# Nanobody edits at the surface of the phosphatase PhoE

The target was the broad specificity phosphatase PhoE from Propionibacteriales.

Target sequence: MTQMIHLVRHGRSAPDDARPAEEWPLHPDAGAGLTALRESGKLPVGARWFSSPEPKARATARALTGTSVGFVDGLREMTRPAQPWLGAQEWAALVRRCMSEPEVPAAPGWEAAAATADRVVGAVRRITDSCPDDDVVLVGHGTAWTLVVAALTRRPPDLQAWERLRMPDHCALRVDGEIAEIVSPWGAGEPVPDPS

Starting nanobody, numbered sequentially along the chain: QVQLQESGGGLVQAGGSLRVSCAASGRSISDFSSAWFRQAPGKEREFLAAMDRRGSEEYGDSVRGRFTISRDYAKNSVDLQLDGLRPEDTAVYYCAARIVRENDKNPFIEVYWGQGTQVTVSS

Backbone model:
Amino acid sequence: MTQMIHLVRHGRSAPDDARPAEEWPLHPDAGAGLTALRESGKLPVGARWFSSPEPKARATARALTGTSVGFVDGLREMTRPAQPWLGAQEWAALVRRCMSEPEVPAAPGWEAAAATADRVVGAVRRITDSCPDDDVVLVGHGTAWTLVVAALTRRPPDLQAWERLRMPDHCALRVDGEIAEIVSPWGAGEPVPDPS
Amino acid sequence: QVQLQESGGGLVQAGGSLRVSCAASGRSISDFSSAWFRQAPGKEREFLAAMDRRGSEEYGDSVRGRFTISRDYAKNSVDLQLDGLRPEDTAVYYCAARIVRENDKNPFIEVYWGQGTQVTVSS
């Protein structure tokens, strides 16, 4: 018995340094990338859809499907209070550190990677258990999905894949029992349009 | 790119006041968030104050009520008024600019730092 799980990273967000990242909406120009994903043939017909409740994920799900979407709080990104005066390289170093020391929060107020994995993997398994005869599409976030893929494939988190994630991006997993196999890896489809 | 240059540091008696200034070039101060930090020898860099693009102010607990951040749009500078100075305020004071950008992978923050200006408070 196998089930297909499609992980979708949200489309391009609209950053606002006056607000926490979890409140950022989908960028007004995100539509081209979402249309490309919707028309790619990668998303299953007739699947059950679920999404993180964060605004950019909700808007991504609505752009990709006209069917009902279940919003699941457990699918939200790793909790990590803003480190507003760290640049991109320092931010990436914090993410790498949290994954290399998964029991230790990388900074004050951050979820430890193990805690994030427990929460998000638990949410994914509850979803798949609730509809075992359906393929599912789950809309969520880059760090959370990196931890989910690692847990379900029983491999270490893939930090290179994390660094190359697109907005939006798609990964398909085949689950047979408790172990999953990557059928379609991140970044395997059409390039996401460069917003610059 | 934005380039930042601090000025206005110096020696001041305890209880005194000083104004440090951060001149920005390459971008208008209305286009980025600004902050002041300080670092004493052997200590970590400490957040003092920030002002976002909308003029909202934030202060560190150790300086709240004593330091005031402001903008001078004519000089394209972000200033920090230091009042009620104490010997423990002795440090190099740094200006920072923050620009939130999108990249092709993730939203990210670019942070630019000035060279710093020394403030010394004598007892």

Every structure and effect described here was predicted, and none was measured.

Mutant 1. The edit was I to Q at position 109, in the binder's CDR3, where isoleucine shared a backbone-to-backbone hydrogen bond with target A88. The calculation showed no real preference, and the starting design remained the parent. Glutamine kept that bond and added hydrogen bonds to the backbone of target P84 and L86, without evident benefit.

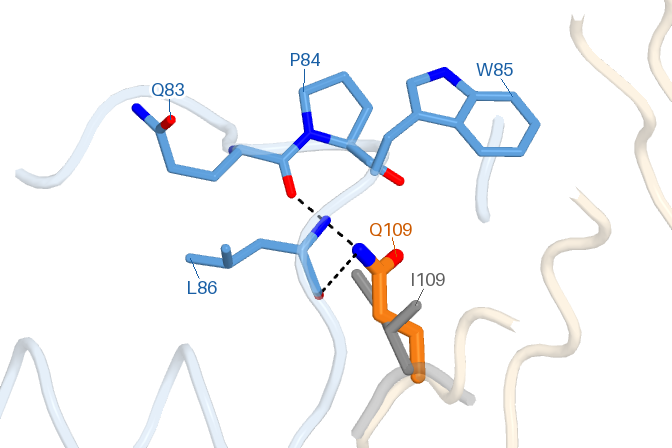
The I to Q edit at position 109 is shown near target P84, W85 and L86, with the old side chain gray, the new one orange and target residues blue. Dashes in these pictures mark polar contacts in a single prediction; a bond that most other predictions lack is treated as absent in the text.

Mutant 2. The edit was N to R at position 106 in CDR3, where asparagine hydrogen-bonded to target R9. The mutant was more likely to bind, by the model, and became the parent. Arginine packed against target E163 and hydrogen-bonded to the backbone of W162 and E163, in a target helix. Its long side chain, rich in hydrogen-bond donors, probably gained enough there to outweigh the like charge of nearby target R9 and some packing lost by binder K105 and V111.

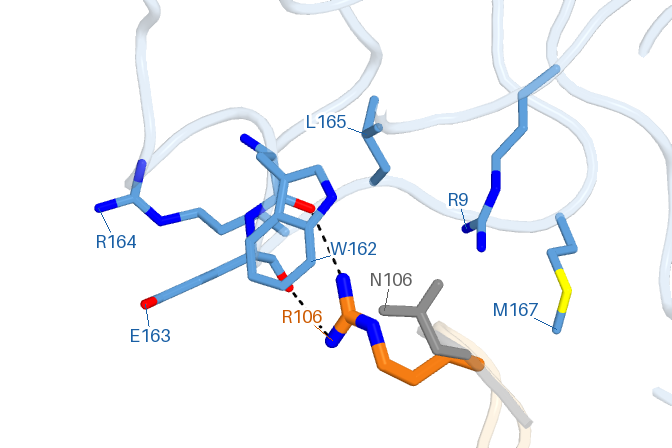
The N to R edit at position 106 is shown with target R9, W162 and E163.

Mutant 3. The edit was F to Y at position 108 in CDR3, whose ring rested against target A88. The modelled interface was essentially unchanged, and the parent stayed. Tyrosine packed in the same way, and its hydroxyl found no target partner.

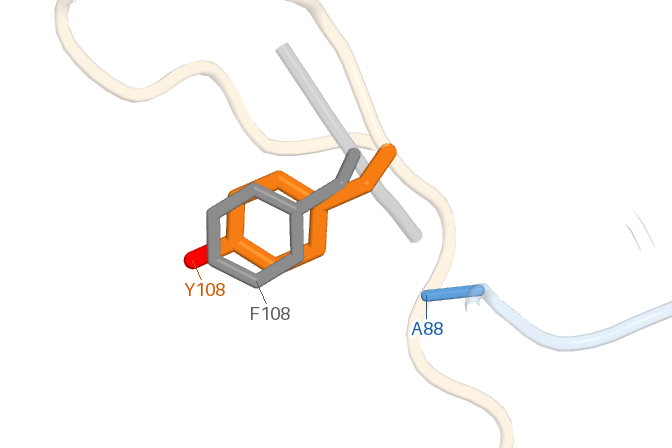
The F to Y edit at position 108 is shown beside target A88.

Mutant 4. Two edits came together: A to M at position 50 in CDR2, and E to D at position 102 in CDR3. Alanine had grazed target W85, while glutamate packed against target R12 and formed a salt bridge with it. The pair made little difference to the prediction and was not kept. Methionine packed on W85, and aspartate preserved the salt bridge while packing against target P15. The shorter acid apparently sufficed, although opposing effects of the two edits could not be excluded.

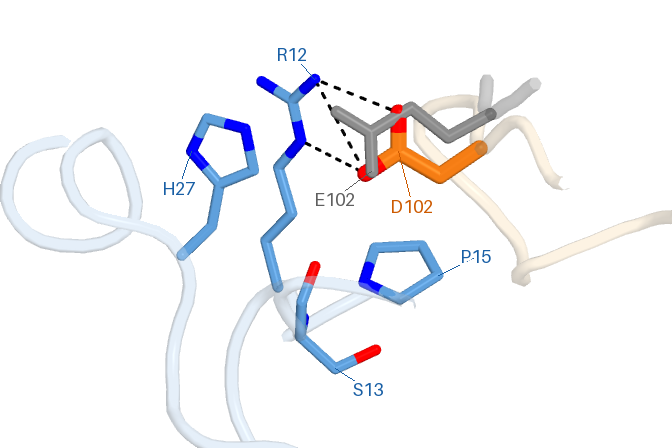
The E to D edit at position 102 is shown with target R12, S13 and P15.

Mutant 5. The edit was N to I at position 103 in CDR3, where asparagine only brushed target M167. The mutant was about as likely to bind as the parent, by the model, and was set aside. Isoleucine made no lasting target contact, and the pose shifted. Binder S33 and R98 lost their polar contacts with target D17, while binder P107 and I109 found new packing, perhaps in compensation.

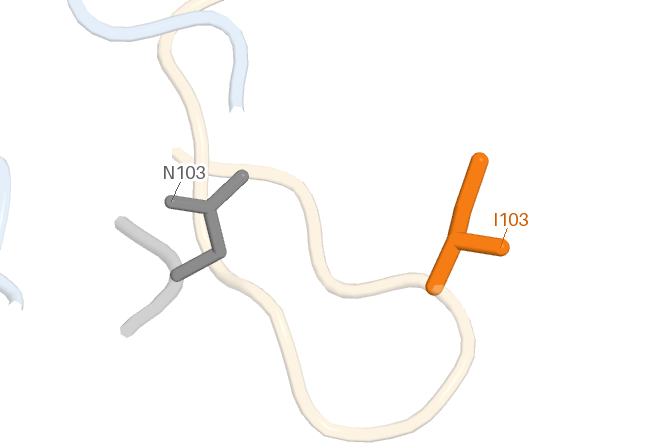
The N to I edit at position 103 is shown with the old binder laid onto the new pose and no target residue close enough to draw.

Mutant 6. The edit was F to Y at position 32 in CDR1, which had no persistent contact with the target. The calculation was indifferent, and the parent was retained. Tyrosine just reached target D17, probably too lightly to matter.

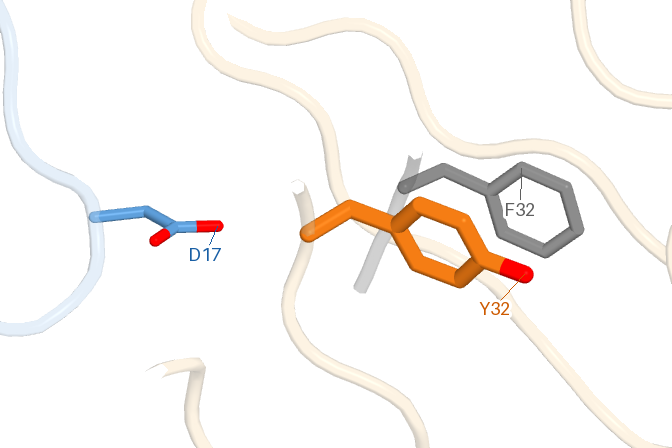
The F to Y edit at position 32 is shown near target D17.

Mutant 7. The edit was R to G at position 106, where arginine lay against target E163 and bonded to the backbone of W162 and E163. The calculation strongly disfavored the mutant, and arginine stayed. No reliable pose emerged, so new contacts could not be assigned. Glycine probably both removed an anchoring side chain and made CDR3 more flexible.

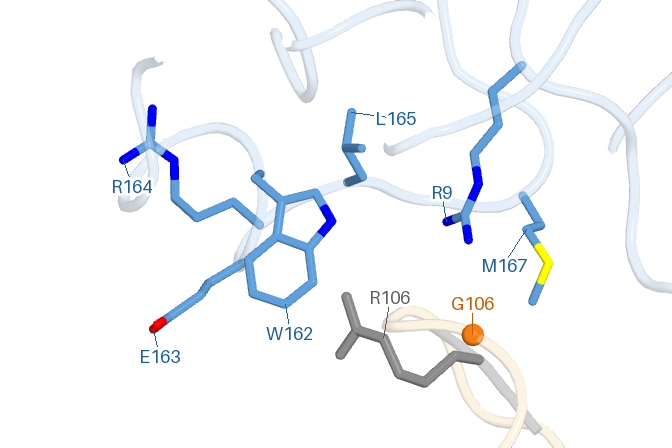
The R to G edit at position 106 is shown with target R9, W162 and E163.

Mutant 8. The edit was I to N at position 109, where isoleucine still made its backbone bond to target A88. The modelled interface improved, and this mutant became the parent. Asparagine preserved that bond and hydrogen-bonded to the backbone of target P84 and L86, while binder E102 lost its packing on target R12. An amide suits exposed loop backbone, but glutamine had made the same bonds without gain in an earlier parent. The shorter side chain may have cost less to hold in place, though the contacts did not settle this.

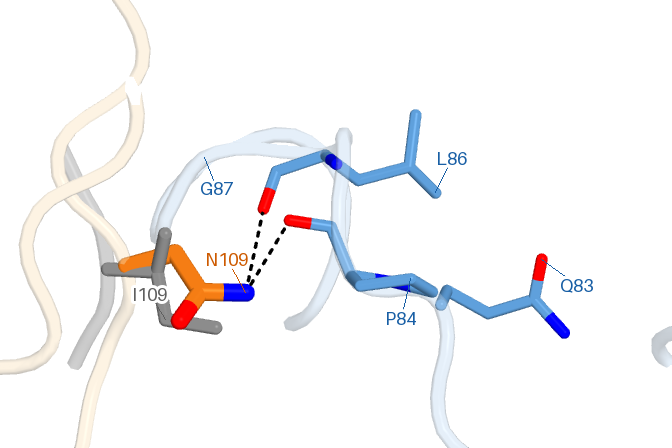
The I to N edit at position 109 is shown with target P84, L86 and G87.

Mutant 9. The edit was R to F at position 54 in CDR2, where arginine formed a salt bridge with target D16. The mutant was less likely to bind, by the model, and was dropped. Phenylalanine packed on target A18, as did binder D52, and binder R53 took over the bridge to D16. A large hydrophobic ring may have been poorly suited to the edge of this acidic loop.

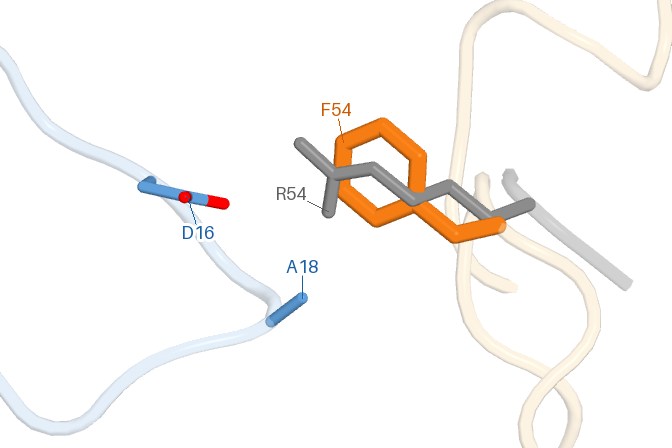
The R to F edit at position 54 is shown with target D16 and A18.

Mutant 10. The edit was R to Q at position 54, again replacing the partner of target D16. The modelled interface held about level, and the parent was kept. Glutamine only skimmed target A18, and binder R98 moved its packing from target P84 to Q83. The salt bridge thus seemed dispensable, suggesting that phenylalanine had suffered from its bulk or hydrophobicity more than from the missing charge.

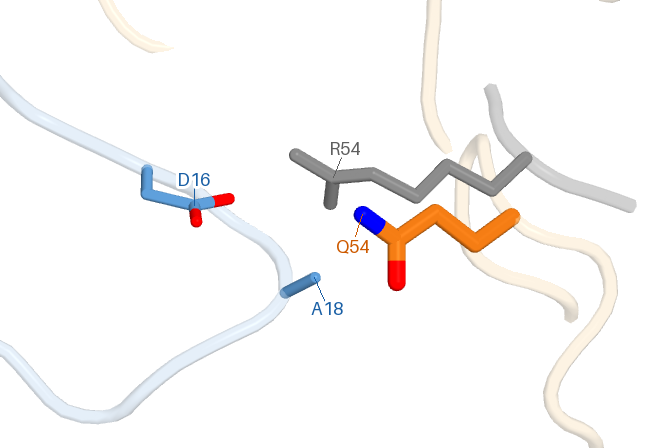
The R to Q edit at position 54 is shown with target D16 and A18.

Mutant 11. The edits were D to Y at position 52 in CDR2 and R to Y at position 106. Aspartate had lightly touched target D17 and A18, and arginine had held target W162 and E163. The modelled interface deteriorated sharply, and neither edit was kept. Binder Y52 grazed target D17 and W85, while Y106 packed elsewhere, on target A92 and V95. Binder E102 also lost its salt bridge with target R12. Losing the arginine was a plausible cause, but the paired edits prevented firm attribution.

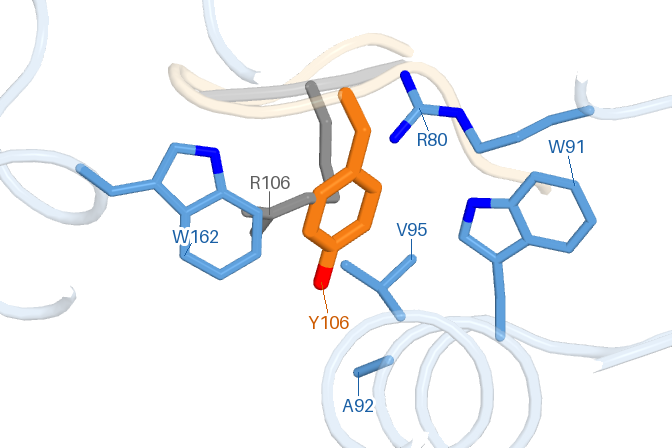
The R to Y edit at position 106 is shown with target W91, A92, V95 and W162, the old binder laid onto the new pose.

Mutant 12. The edit was D to L at position 52, whose aspartate lay at the fringe of target D17 and A18. The calculation neither favored nor disfavored it, and the parent stood. Leucine made only faint contact with D17, and binder V100 lost its packing there. The acid at position 52 appeared unnecessary, although this did not establish that tyrosine had been harmless.

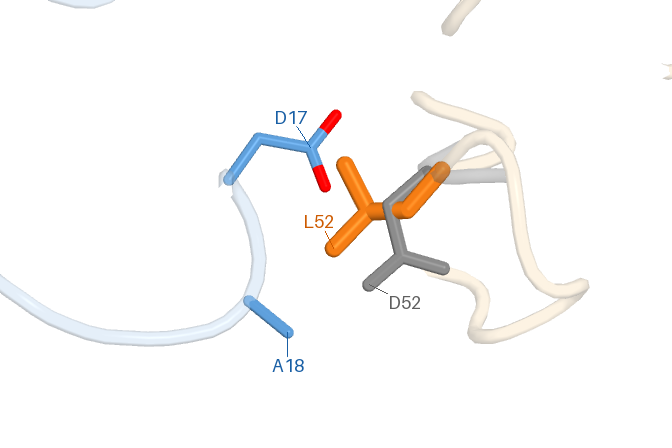
The D to L edit at position 52 is shown with target D17 and A18.

Mutant 13. The edits, both in CDR3, were K to P at position 105 and R to H at position 106. Lysine had packed on target R164 and L165 and bonded through its backbone to target R9, while arginine engaged target W162 and E163. The mutant was far less likely to bind, by the model, and was discarded. In a shifted pose, proline packed on W162 and E163 and histidine on W162, but the hydrogen bonds of both old residues were gone. Proline restricts the backbone and histidine lacks arginine's reach, so either could have been responsible.

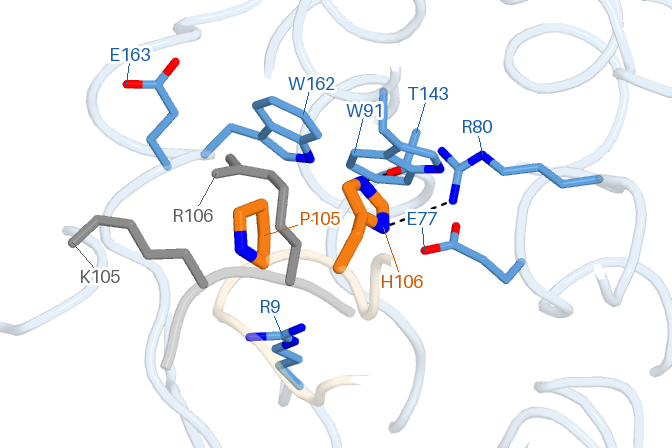
The edits K to P at position 105 and R to H at position 106 are shown with target R9, W162 and E163, the old binder laid onto the new pose.

Mutant 14. The edit was N to L at position 109, where asparagine bonded to the backbone of target P84, L86 and A88. The calculation disfavored it, and asparagine remained. Leucine kept the backbone bond to A88 and packed on P84, but its side chain could not hydrogen-bond. Binder D104 also lost its backbone bond to target M167. Together with the isoleucine and glutamine results, this suggested a preference for a side chain both short and polar.

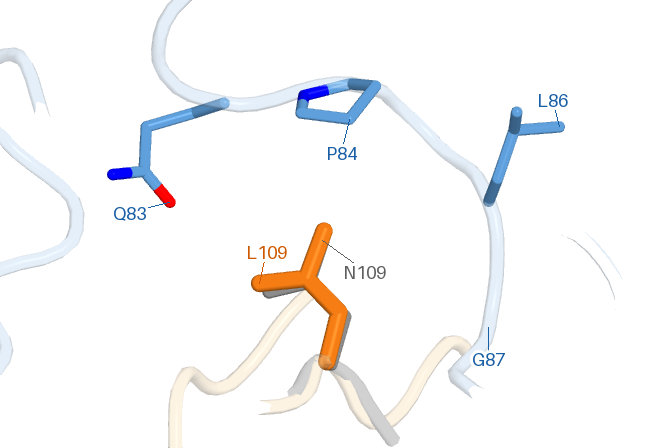
The N to L edit at position 109 is shown with target P84, L86 and G87.

Mutant 15. The edits, both in CDR3, were D to L at position 104 and K to H at position 105. Aspartate had shared a backbone bond with target M167, while lysine packed on target R164 and L165 and made a backbone bond to target R9. The modelled interface improved, and both edits were carried forward. Leucine only brushed target L165, R166 and M167. Histidine kept the R9 bond, packed on R164 and hydrogen-bonded to the backbone of R164 and L165. Binder R106 and P107 gained packing on target W162 and P15, respectively, while binder E102 lost contact with target S13. The new bonds, or less positive charge near the target's arginines, may have helped, but neither edit was tested alone.

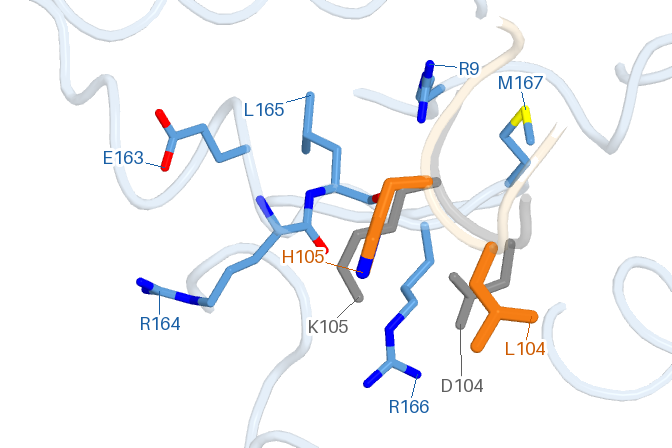
The edits D to L at position 104 and K to H at position 105 are shown with target R9, R164, L165, R166 and M167.

The best design was mutant 15, carrying L104, H105, R106 and N109. It was far more likely to bind than the starting nanobody, by the model, and its interface was predicted with confidence.

Final sequence: QVQLQESGGGLVQAGGSLRVSCAASGRSISDFSSAWFRQAPGKEREFLAAMDRRGSEEYGDSVRGRFTISRDYAKNSVDLQLDGLRPEDTAVYYCAARIVRENLHRPFNEVYWGQGTQVTVSS

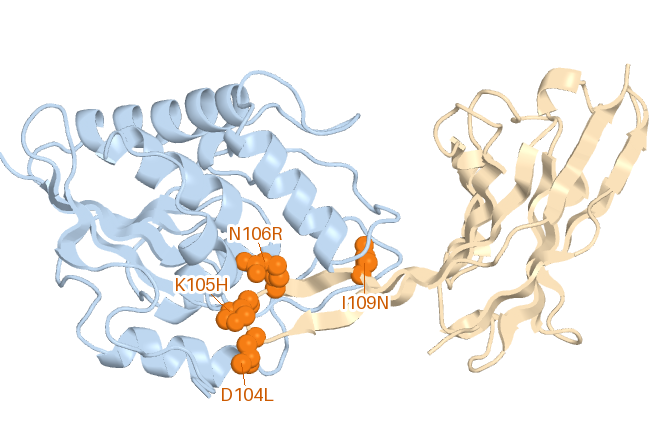
The whole final complex is shown with the target pale blue, the binder pale orange and the side chains that differ from the start as orange spheres.

The predictions favored a binder whose CDR3 supplied hydrogen bonds to the target's backbone: arginine at position 106 for target W162 and E163, a short amide at 109 for target P84, and histidine at 105, tested only alongside L104, for target R164 and L165. In the final model, binder A35, F37, A96, R98 and V111 packed around target W85, and binder V100 and P107 against target P15. An acid at 102 paired with target R12, an aromatic ring at 108 met target A88, and binder S33 and R98 held target D17. The binder changes to avoid were glycine at 106, leucine at 109, phenylalanine at 54, and the pairs Y52 with Y106 and P105 with H106. Single edits at the peripheral binder positions 32, 52 and 103 offered no predicted gain.